# Antibody mutations against a SecDF P1 head subdomain

The target is a SecDF P1 head subdomain domain-containing protein from Rhodoplanes.

Target sequence: MRLVVLLAAGTSAAVAEPIWLEVSQAIYGTDQRSGQAVVNFILTTAGREVFARFTAENVGRRIDIRVDGRTMLRPVVREAVNGGVGQIPVATVDEGRVLARRLGAEGARLEVEAAE

Starting heavy (HC) and light (LC) variable domains, each numbered sequentially: VH: EVQLQESGPSLVKPSQTLSLTCSVTGDSVSRGSWSWIRKFPGNKLEYMGYILSDGRTSYHPSLKSRISITRDTSKNQYYLQLNSVTTEDTATYYCASPSGEVWGAGTTVTVSS VL: DIVLTQSPATLSVTPGDSVSLSCRASQSVDRSLHWYQQKSHESPRLLIKYASTRLSGIPSRFSGSGSGTDFTLSINSVETEDFGMYFCQQDYEEPLTFGGGTKLEIK

Co-folded model of the target and the binder:
């Protein structure tokens, strides 16, 4: 499949096939060092293997991490992520609880894609 | 097959530091989350904390000032350190794999003078 | 902290009886509620994850149900090997917590 880059004034979209990650566990909590409210996610073995391959292919690039089609983070991949864990910062307790519920639900999607 | 084994002292004096090792075979401490749980006399379980594959930790708030969970990926081990113990820290200590699917056999630690 | 309250504290039954163990959460944990068995002198063994998903190797007489705040572990036709402690555990929100347990004992 060809990647199609759409160019227009202010274009930001690249057409790419998203990668879906199966989540094993999602826990609302606090990042111990910063005190930031977060949702920690742990991928299944399958999700971990997919994410490790994806991040290895995108070292040095910004990626888009989405839940239900909504962008949650746009981090730069500094190295391959082989451990199958990640952390999504949230602004409020309610946002954290909703996100943990959505990532723990059957059929929940954690999606990653290279960003332009 | 994943196996976990706790090791460390069975007797610790009050005010000392309790240090335990969890040795893991069949899986890597570099993936997922790895936990310490303890069971008090009277059958009460406490989830003490866990260490994530990226080295971040999460601790029970009541232990935050005294607990440290660390790992050594080259030995495939992770560790519990609990400072300033009292007799109320007497318990059986367990290590557990991601999502609690595999537990060590447990090691009983008595805090007594 | 999310408090998990298990009832009854002790359940005395004869092998062959069918039983239900209750776990109630102080706030919703959605489906992030797990059930463990611990027999004397053994470590805990995960039976049911996410309220109703039985782990591989767990006998089909064990089943779980519920969501939100009310959860049930059912044992259809208790066998002698089933006696011991049963704990529920939530991992929806830190700190992760266990219930106080139900002791299943022979009448």
């Amino acid at each position: 499949m060809r990647l199609v880059v759409l160019l227009a004034a202010g274009t930001s979209a690249a057409v790419a096939e998203p990668i879906w990650l199966e989540v094993s566990q999602a826990i609302y909590g606090t990042d111990q060092r910063s005190g930031q409210a977060v949702v920690n996610f742990i991928l299944t073995t399958a999700g971990r293997e997919v994410f490790a391959r994806f991040t290895a292919e995108n070292v040095g690039r910004r990626i888009d991490i989405r839940v239900d089609g909504r962008t949650m983070l746009r981090p730069v991949v500094r190295e391959a992520v082989n451990g199958g864990v990640g952390q999504i910062p949230v602004a409020t307790v309610d946002e954290g609880r909703v996100l943990a519920r959505r990532l723990g639900a059957e059929g929940a999607r954690l999606e990653v894609e290279a960003a332009e | 097959e994943v196996q976990l084994q706790e090791s460390g002292p069975s007797l610790v004096k009050p005010s000392q530091t309790l240090s335990l090792t969890c040795s893991v075979t069949g899986d890597s401490v570099s993936r997922g989350s790895w936990s310490w749980i303890r069971k008090f006399p009277g059958n009460k379980l406490e989830y003490m904390g866990y260490i994530l594959s990226d080295g971040r930790t999460s601790y029970h708030p009541s232990l935050k000032s005294r607990i440290s969970i660390t790992r050594d990926t080259s030995k495939n081990q992770y560790y519990l350190q609990l400072n300033s113990v009292t007799t109320e820290d007497t318990a059986t200590y367990y290590c557990a794999s991601p999502s609690g699917e595999v537990w060590g056999a447990g090691t009983t630690v008595t805090v007594s003078s | 902290d999310i408090v998990l309250t298990q009832s009854p504290a002790t359940l005395s039954v004869t092998p062959g009886d069918s039983v239900s163990l209750s776990c109630r959460a102080s706030q919703s944990v959605d489906r992030s509620l797990h059930w463990y068995q611990q027999k004397s002198h053994e470590s805990p063994r995960l039976l049911i994850k996410y309220a109703s998903t039985r782990l591989s190797g767990i006998p089909s007489r064990f089943s779980g149900s519920g969501s939100g705040t009310d959860f049930t572990l059912s044992i259809n036709s208790v066998e002698t090997e089933d006696f011991g402690m049963y704990f529920c555990q939530q991992d929806y929100e830190e700190p992760l917590t266990f219930g106080g347990g139900t002791k299943l004992e022979i009448k």

All structures here are modeled, so every effect on binding is a prediction, not a measurement.

## Step 1: HC L52M and S53Q

Problem: HC Leu52 rests on target Ile42 and Val85, while HC Ser53 touches Val85 and hydrogen-bonds to the Gly83 backbone. How do longer side chains fare?

Solution: The variant scores far below its parent, the starting design. No reliable pose emerges; crowding is one possible cause.

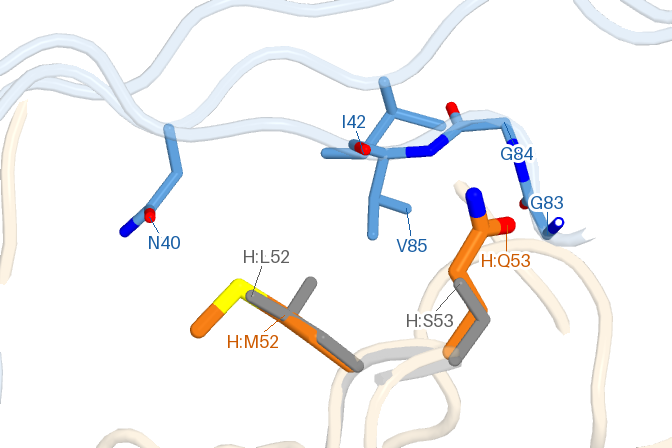
HC L52M and S53Q overlaid near target Ile42, Gly83 and Val85, with old side chains gray, new ones orange and target residues blue. Only one of the repeated predictions is pictured each time, with dashes for its possible hydrogen bonds; the discussion ignores those that don't recur across predictions.

## Step 2: HC S33H and S99N

Problem: HC Ser33 grazes target Gln25 and Ile42; HC Ser99 grazes Ser24 and Gln25. What does enlarging both do?

Solution: A much weaker binder is expected. HC His33 hydrogen-bonds to Gln25 and HC Asn99 to Ser24, but LC Tyr92 leaves target Ala100, suggesting a shifted fit.

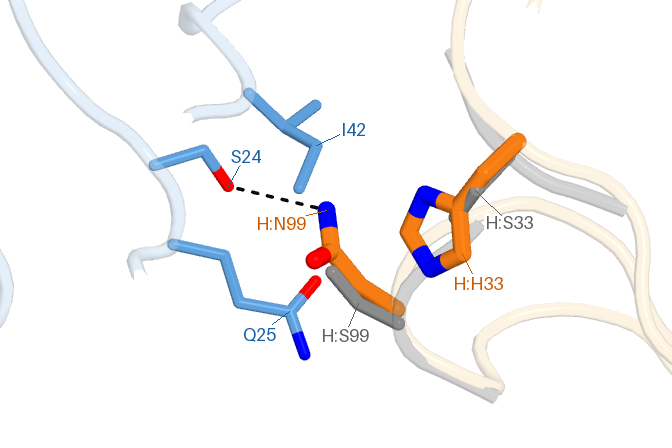
HC S33H and S99N beside target Ser24, Gln25 and Ile42.

## Step 3: HC D54M and LC E93I

Problem: HC Asp54 touches target Val85; LC Glu93 lies against Tyr28 and salt-bridges Arg97. What if both become hydrophobic?

Solution: This scores below the parent. HC Met54 reaches Val85 and Gln87, and LC Ile93 touches Tyr28 and Arg97, but packing may not repay the lost salt bridge.

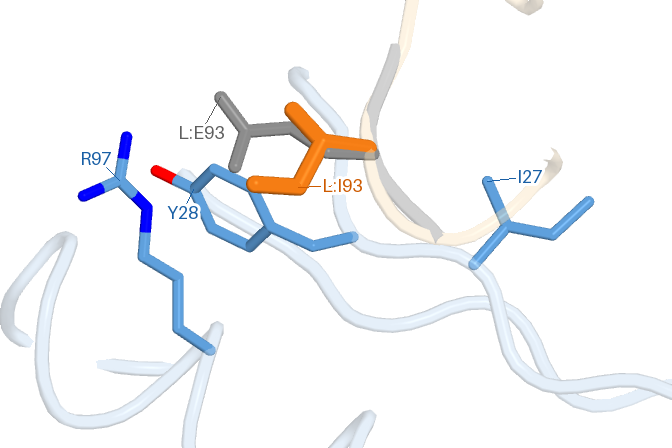
LC E93I beside target Tyr28 and Arg97.

## Step 4: HC Y59L and LC D91L

Problem: HC Tyr59 contacts target Gln32, and LC Asp91 hydrogen-bonds to Gln25. How does leucine do at both?

Solution: The pair scores far lower. The HC Leu59 backbone bonds to Gln32, and LC Leu91 only packs against Gln25. Possibly nudged by this bulkier neighbor, LC Tyr92 loses target Ala100, Arg101 and its bond to the Arg97 backbone.

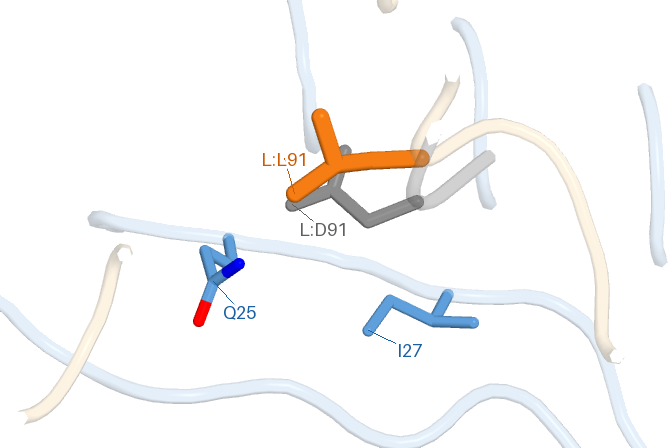
LC D91L beside target Gln25 and Ile27.

## Step 5: LC D30S and D91S

Problem: LC Asp30 leans on target Arg101, and LC Asp91 bonds to Gln25. What follows when both become serine?

Solution: A stronger binder is expected, and it becomes the parent. LC Ser30 keeps Arg101, LC Ser91 only brushes the Gln25–Ile27 strand, and LC Tyr50 gains target Gly104. Small, neutral residues may be easier to bury here.

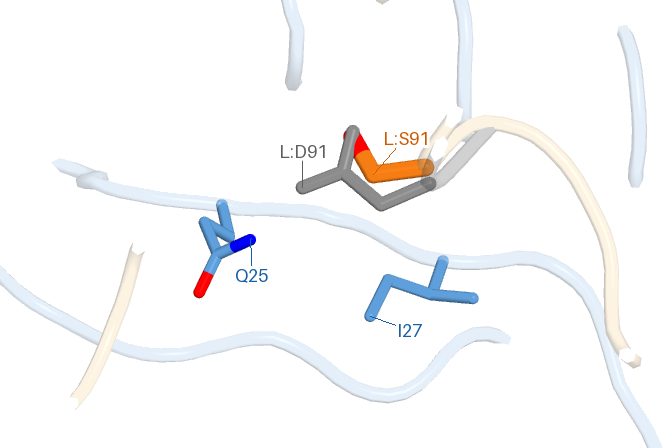
LC D91S beside target Gln25 and Ile27.

## Step 6: HC R56G and LC S30Y

Problem: HC Arg56 hydrogen-bonds to target Asn40 and touches Gln87; LC Ser30 meets Arg101. What if one shrinks and the other grows?

Solution: The result scores far below the parent, with no dependable pose. Lost arginine contacts or the added ring's bulk could be responsible.

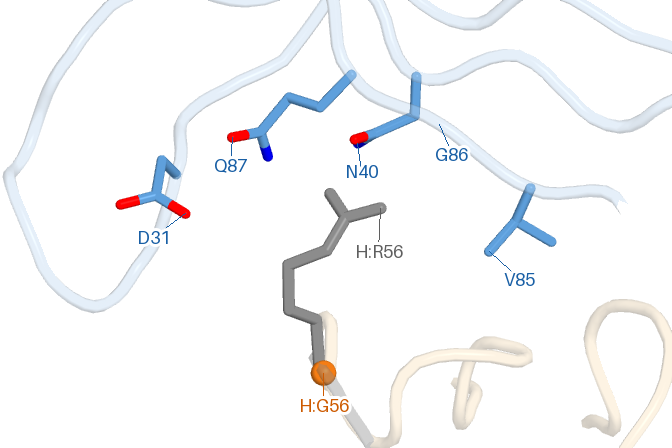
HC R56G overlaid near target Asn40 and Gln87.

## Step 7: HC Y50L and LC Q27E

Problem: HC Tyr50 covers target Ile27, and LC Gln27 skims Arg97. How do leucine and glutamate compare?

Solution: They are expected to make a weaker binder. LC Glu27 salt-bridges Arg97, but HC Leu50 makes no lasting contact and HC Thr57 loses its bond to target Gln32. The ring's reach probably matters.

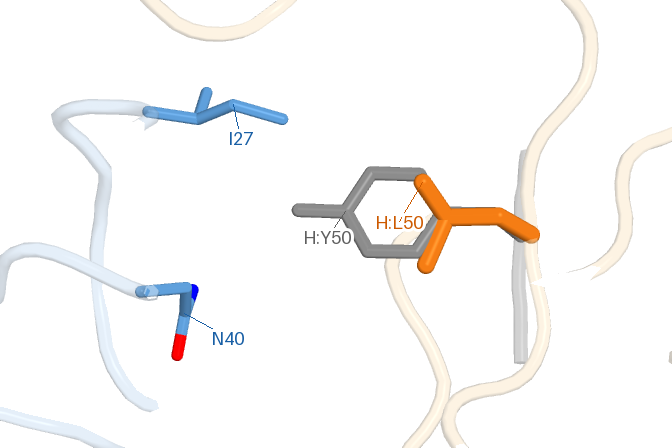
HC Y50L beside target Ile27 and Asn40.

## Step 8: HC Y50T and LC L96E

Problem: HC Tyr50 and LC Leu96 both press on target Ile27. What do threonine and glutamate do there?

Solution: The design scores far lower and finds no convincing pose. Ile27 likely loses its hydrophobic cover and faces a charge instead.

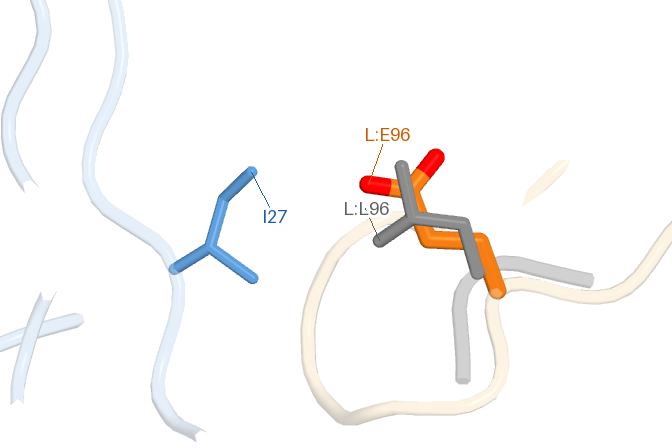
LC L96E overlaid near target Ile27.

## Step 9: HC P98L and LC E94N

Problem: HC Pro98 hardly reaches target Gln25. LC Glu94 pairs backbones with Tyr28, touches Gly29 and bonds to the Thr30 backbone. How does replacing both turn out?

Solution: The variant scores above the parent and replaces it. HC Leu98 meets Ile42, plausibly adding hydrophobic burial, while LC Asn94 keeps only the Tyr28 pairing. HC Asp27 and Arg31 gain salt bridges to target Arg48 and Glu49 respectively, though HC Gly32 loses its backbone bond to Gly83. Neither mutation can be credited alone.

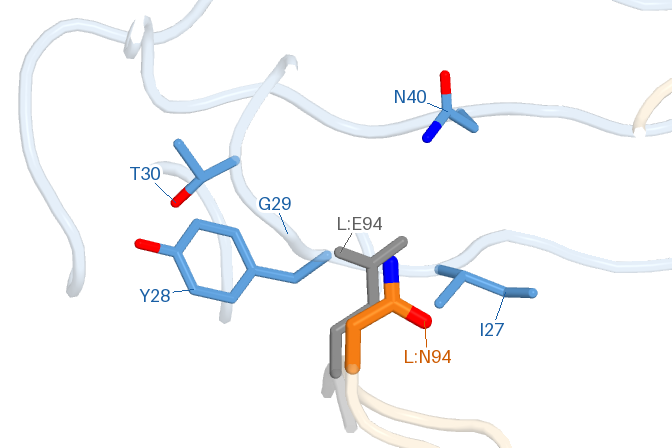
LC E94N beside target Tyr28, Gly29 and Thr30.

## Step 10: HC L52R and L98W

Problem: HC Leu52 and Leu98 share target Ile42, with Leu52 also touching Asn40. What do larger residues bring?

Solution: The expected binder is far weaker, and its placement is uncertain. Charge and bulk may both suit this hydrophobic patch poorly.

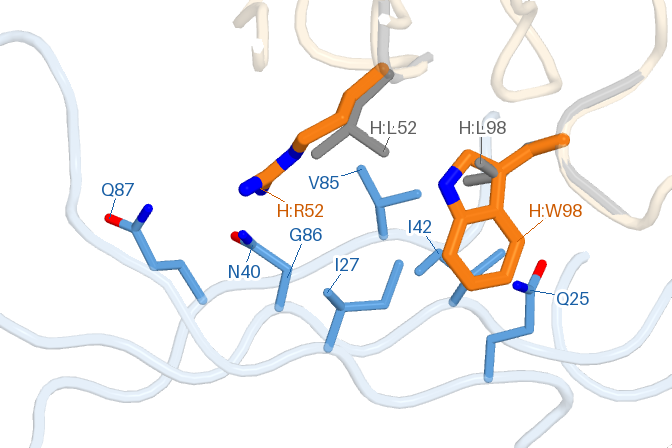
HC L52R and L98W overlaid near target Asn40, Ile42 and Val85.

## Step 11: HC D54N and LC Y50T

Problem: HC Asp54 now just grazes target Val85. LC Tyr50 bonds to the Ser24 backbone and touches Gln25 and Gly104. What comes of an amide and a smaller side chain?

Solution: Together they score higher and form the new parent. HC Asn54 still grazes Val85, and LC Thr50 contacts target Glu106. HC Arg56 trades Asn40 for a salt bridge to target Asp31, despite nearby Arg33, perhaps freed by the neutralized position 54.

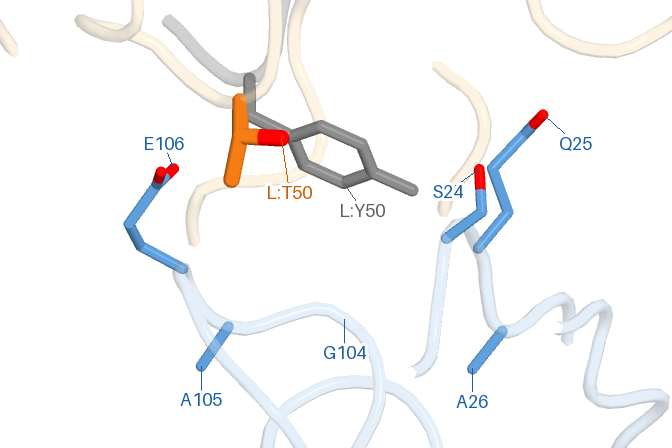
LC Y50T beside target Ser24, Gln25, Gly104 and Glu106.

## Step 12: HC R56E and S99G

Problem: HC Arg56 pairs with target Asp31 near Arg33; HC Ser99 skims Ser24 and Gln25. What if the charge reverses and the serine becomes glycine?

Solution: This is expected to be a weaker binder. HC Gly99 barely meets Gln25, and HC Thr57 regains target Gln32, but HC Glu56 probably repels Asp31.

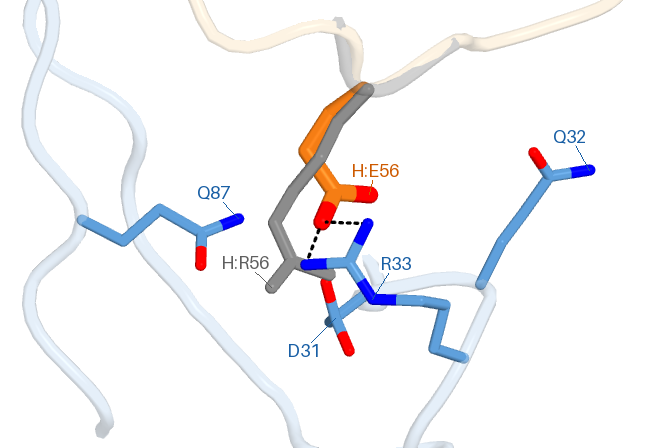
HC R56E beside target Asp31 and Arg33.

## Step 13: HC Y59S and LC T53R

Problem: HC Tyr59 now only brushes target Gln32, and LC Thr53 touches Glu106. How do serine and arginine fare?

Solution: They score about level with the parent, which stays. The HC Ser59 backbone bonds to Gln32, LC Arg53 salt-bridges Glu106, and LC Lys49 bonds to target Gln25. These polar gains may barely repay the water they displace.

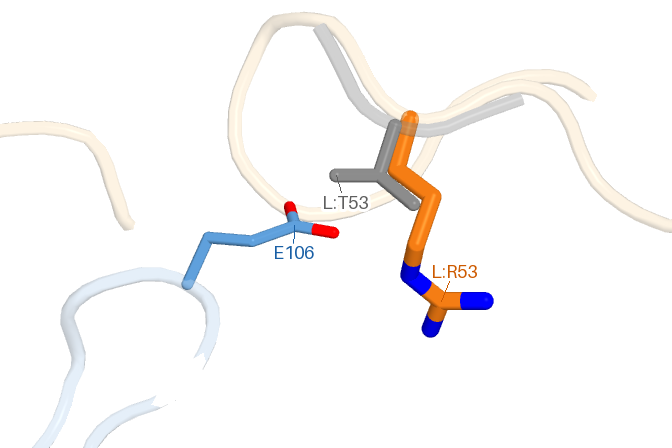
LC T53R beside target Glu106.

## Step 14: HC R31W and G32D

Problem: HC Arg31 salt-bridges target Glu49 and hydrogen-bonds with Arg48 and Asn82; HC Gly32 grazes Arg48. What happens with tryptophan and aspartate?

Solution: The design scores far below the parent. HC Trp31 keeps the backbone-mediated bond to Arg48 and packs against Asn82, while HC Asp32 hardly engages. Losing the Glu49 bridge and Asn82 bond likely contributes.

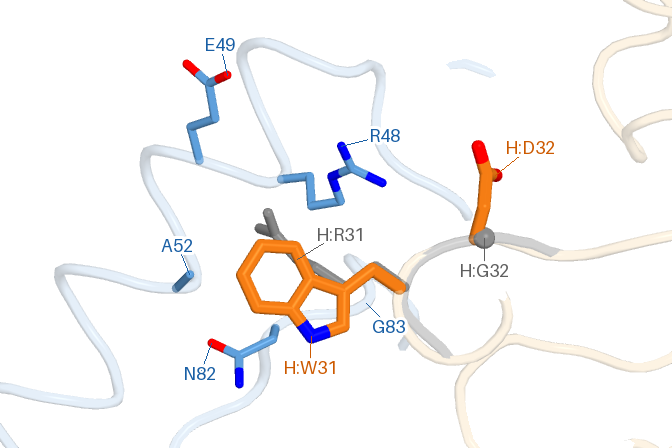
HC R31W and G32D beside target Arg48, Glu49 and Asn82.

## Step 15: HC Y59P and S99K

Problem: HC Tyr59 lightly touches target Gln32, as HC Ser99 does Ser24 and Gln25. What do proline and lysine change?

Solution: Expected binding is about unchanged, and the parent remains. HC Pro59 rests on Gln32; HC Lys99 touches Ser24 and bonds to the target's Leu43 backbone. The contacts do not explain why no gain follows.

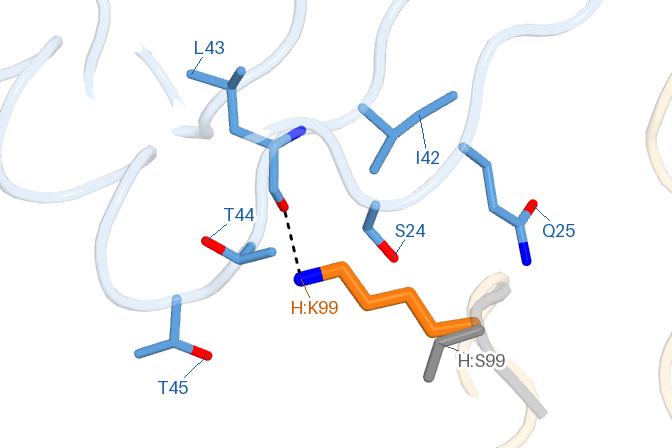
HC S99K beside target Ser24 and Leu43.

## Step 16: HC Y59Q and LC L96Y

Problem: HC Tyr59 skims target Gln32, and LC Leu96 sits on Ile27. How do glutamine and tyrosine compare?

Solution: A far weaker binder is expected. HC Gln59 has no stable contact, and LC Tyr96 bonds to target Gln25 instead of covering Ile27. LC Tyr92 loses its bonds to the Tyr28 and Arg97 backbones, suggesting that the larger ring displaces the loop.

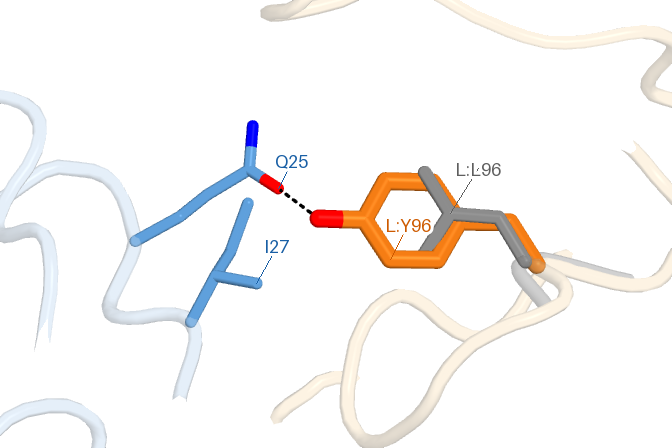
LC L96Y beside target Gln25 and Ile27, with the parent overlaid on the new pose.

## Step 17: HC N54L and LC T53L

Problem: HC Asn54 grazes target Val85, and LC Thr53 contacts Glu106. What does leucine do at each?

Solution: The pair scores below the parent. HC Leu54 packs against Val85, but LC Leu53 nearly loses Glu106. As with methionine earlier, a hydrophobic residue may not suit HC 54.

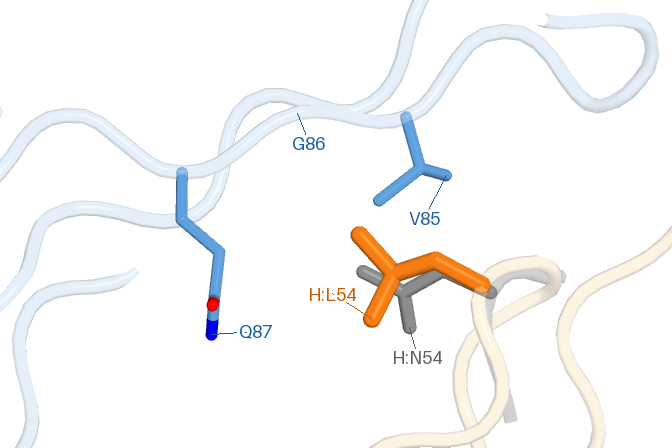
HC N54L beside target Val85 and Gln87.

## Step 18: HC S33D and LC S32N

Problem: HC Ser33 brushes target Val85, and LC Ser32 brushes Gly104. How do aspartate and asparagine fare?

Solution: The variant is expected to be a weaker binder. LC Asn32 grazes target Ala26, while HC Asp33 lies near Ile42 and Val85, probably poor surroundings for a charge.

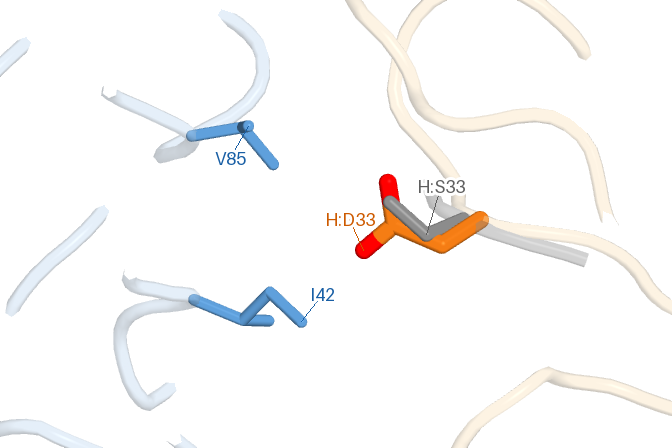
HC S33D beside target Ile42 and Val85.

## The resulting design

The best design comes from step 11 and carries HC D54N and P98L with LC D30S, Y50T, D91S and E94N. It scores far above the start, with a confidently modeled interface.

Final sequences: VH: EVQLQESGPSLVKPSQTLSLTCSVTGDSVSRGSWSWIRKFPGNKLEYMGYILSNGRTSYHPSLKSRISITRDTSKNQYYLQLNSVTTEDTATYYCASLSGEVWGAGTTVTVSS VL: DIVLTQSPATLSVTPGDSVSLSCRASQSVSRSLHWYQQKSHESPRLLIKTASTRLSGIPSRFSGSGSGTDFTLSINSVETEDFGMYFCQQSYENPLTFGGGTKLEIK

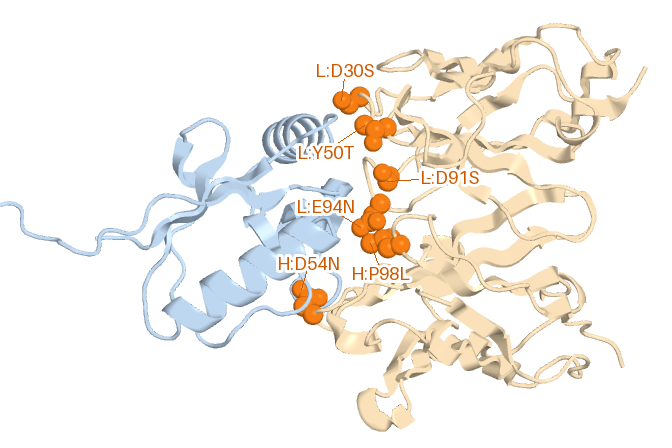
The final complex, with target pale blue, binder pale orange and mutated side chains as orange spheres.

## What this target wants

Mutations came in pairs, so individual preferences are inferences. The predictions favor hydrophobic cover for the target's strands: LC Leu96 on Ile27, probably supported by the HC Tyr50 ring, and HC Leu52 and Leu98 on Ile42. LC Tyr92 and Asn94 pair backbones with target Tyr28, and Tyr92 also lies along the Arg97–Arg101 helix.

Around this core they favor complementary charges: HC Asp27 with target Arg48, HC Arg31 with Glu49, HC Arg56 with Asp31, and LC Glu93 with Arg97. Small, neutral polar residues suit HC 33, 53 and 54 and LC 30, 50 and 91.

They disfavor charge or extra bulk against target Ile27 and Ile42, removing established salt bridges, and dislodging LC Tyr92. An added hydrogen bond or salt bridge does not by itself promise stronger predicted binding.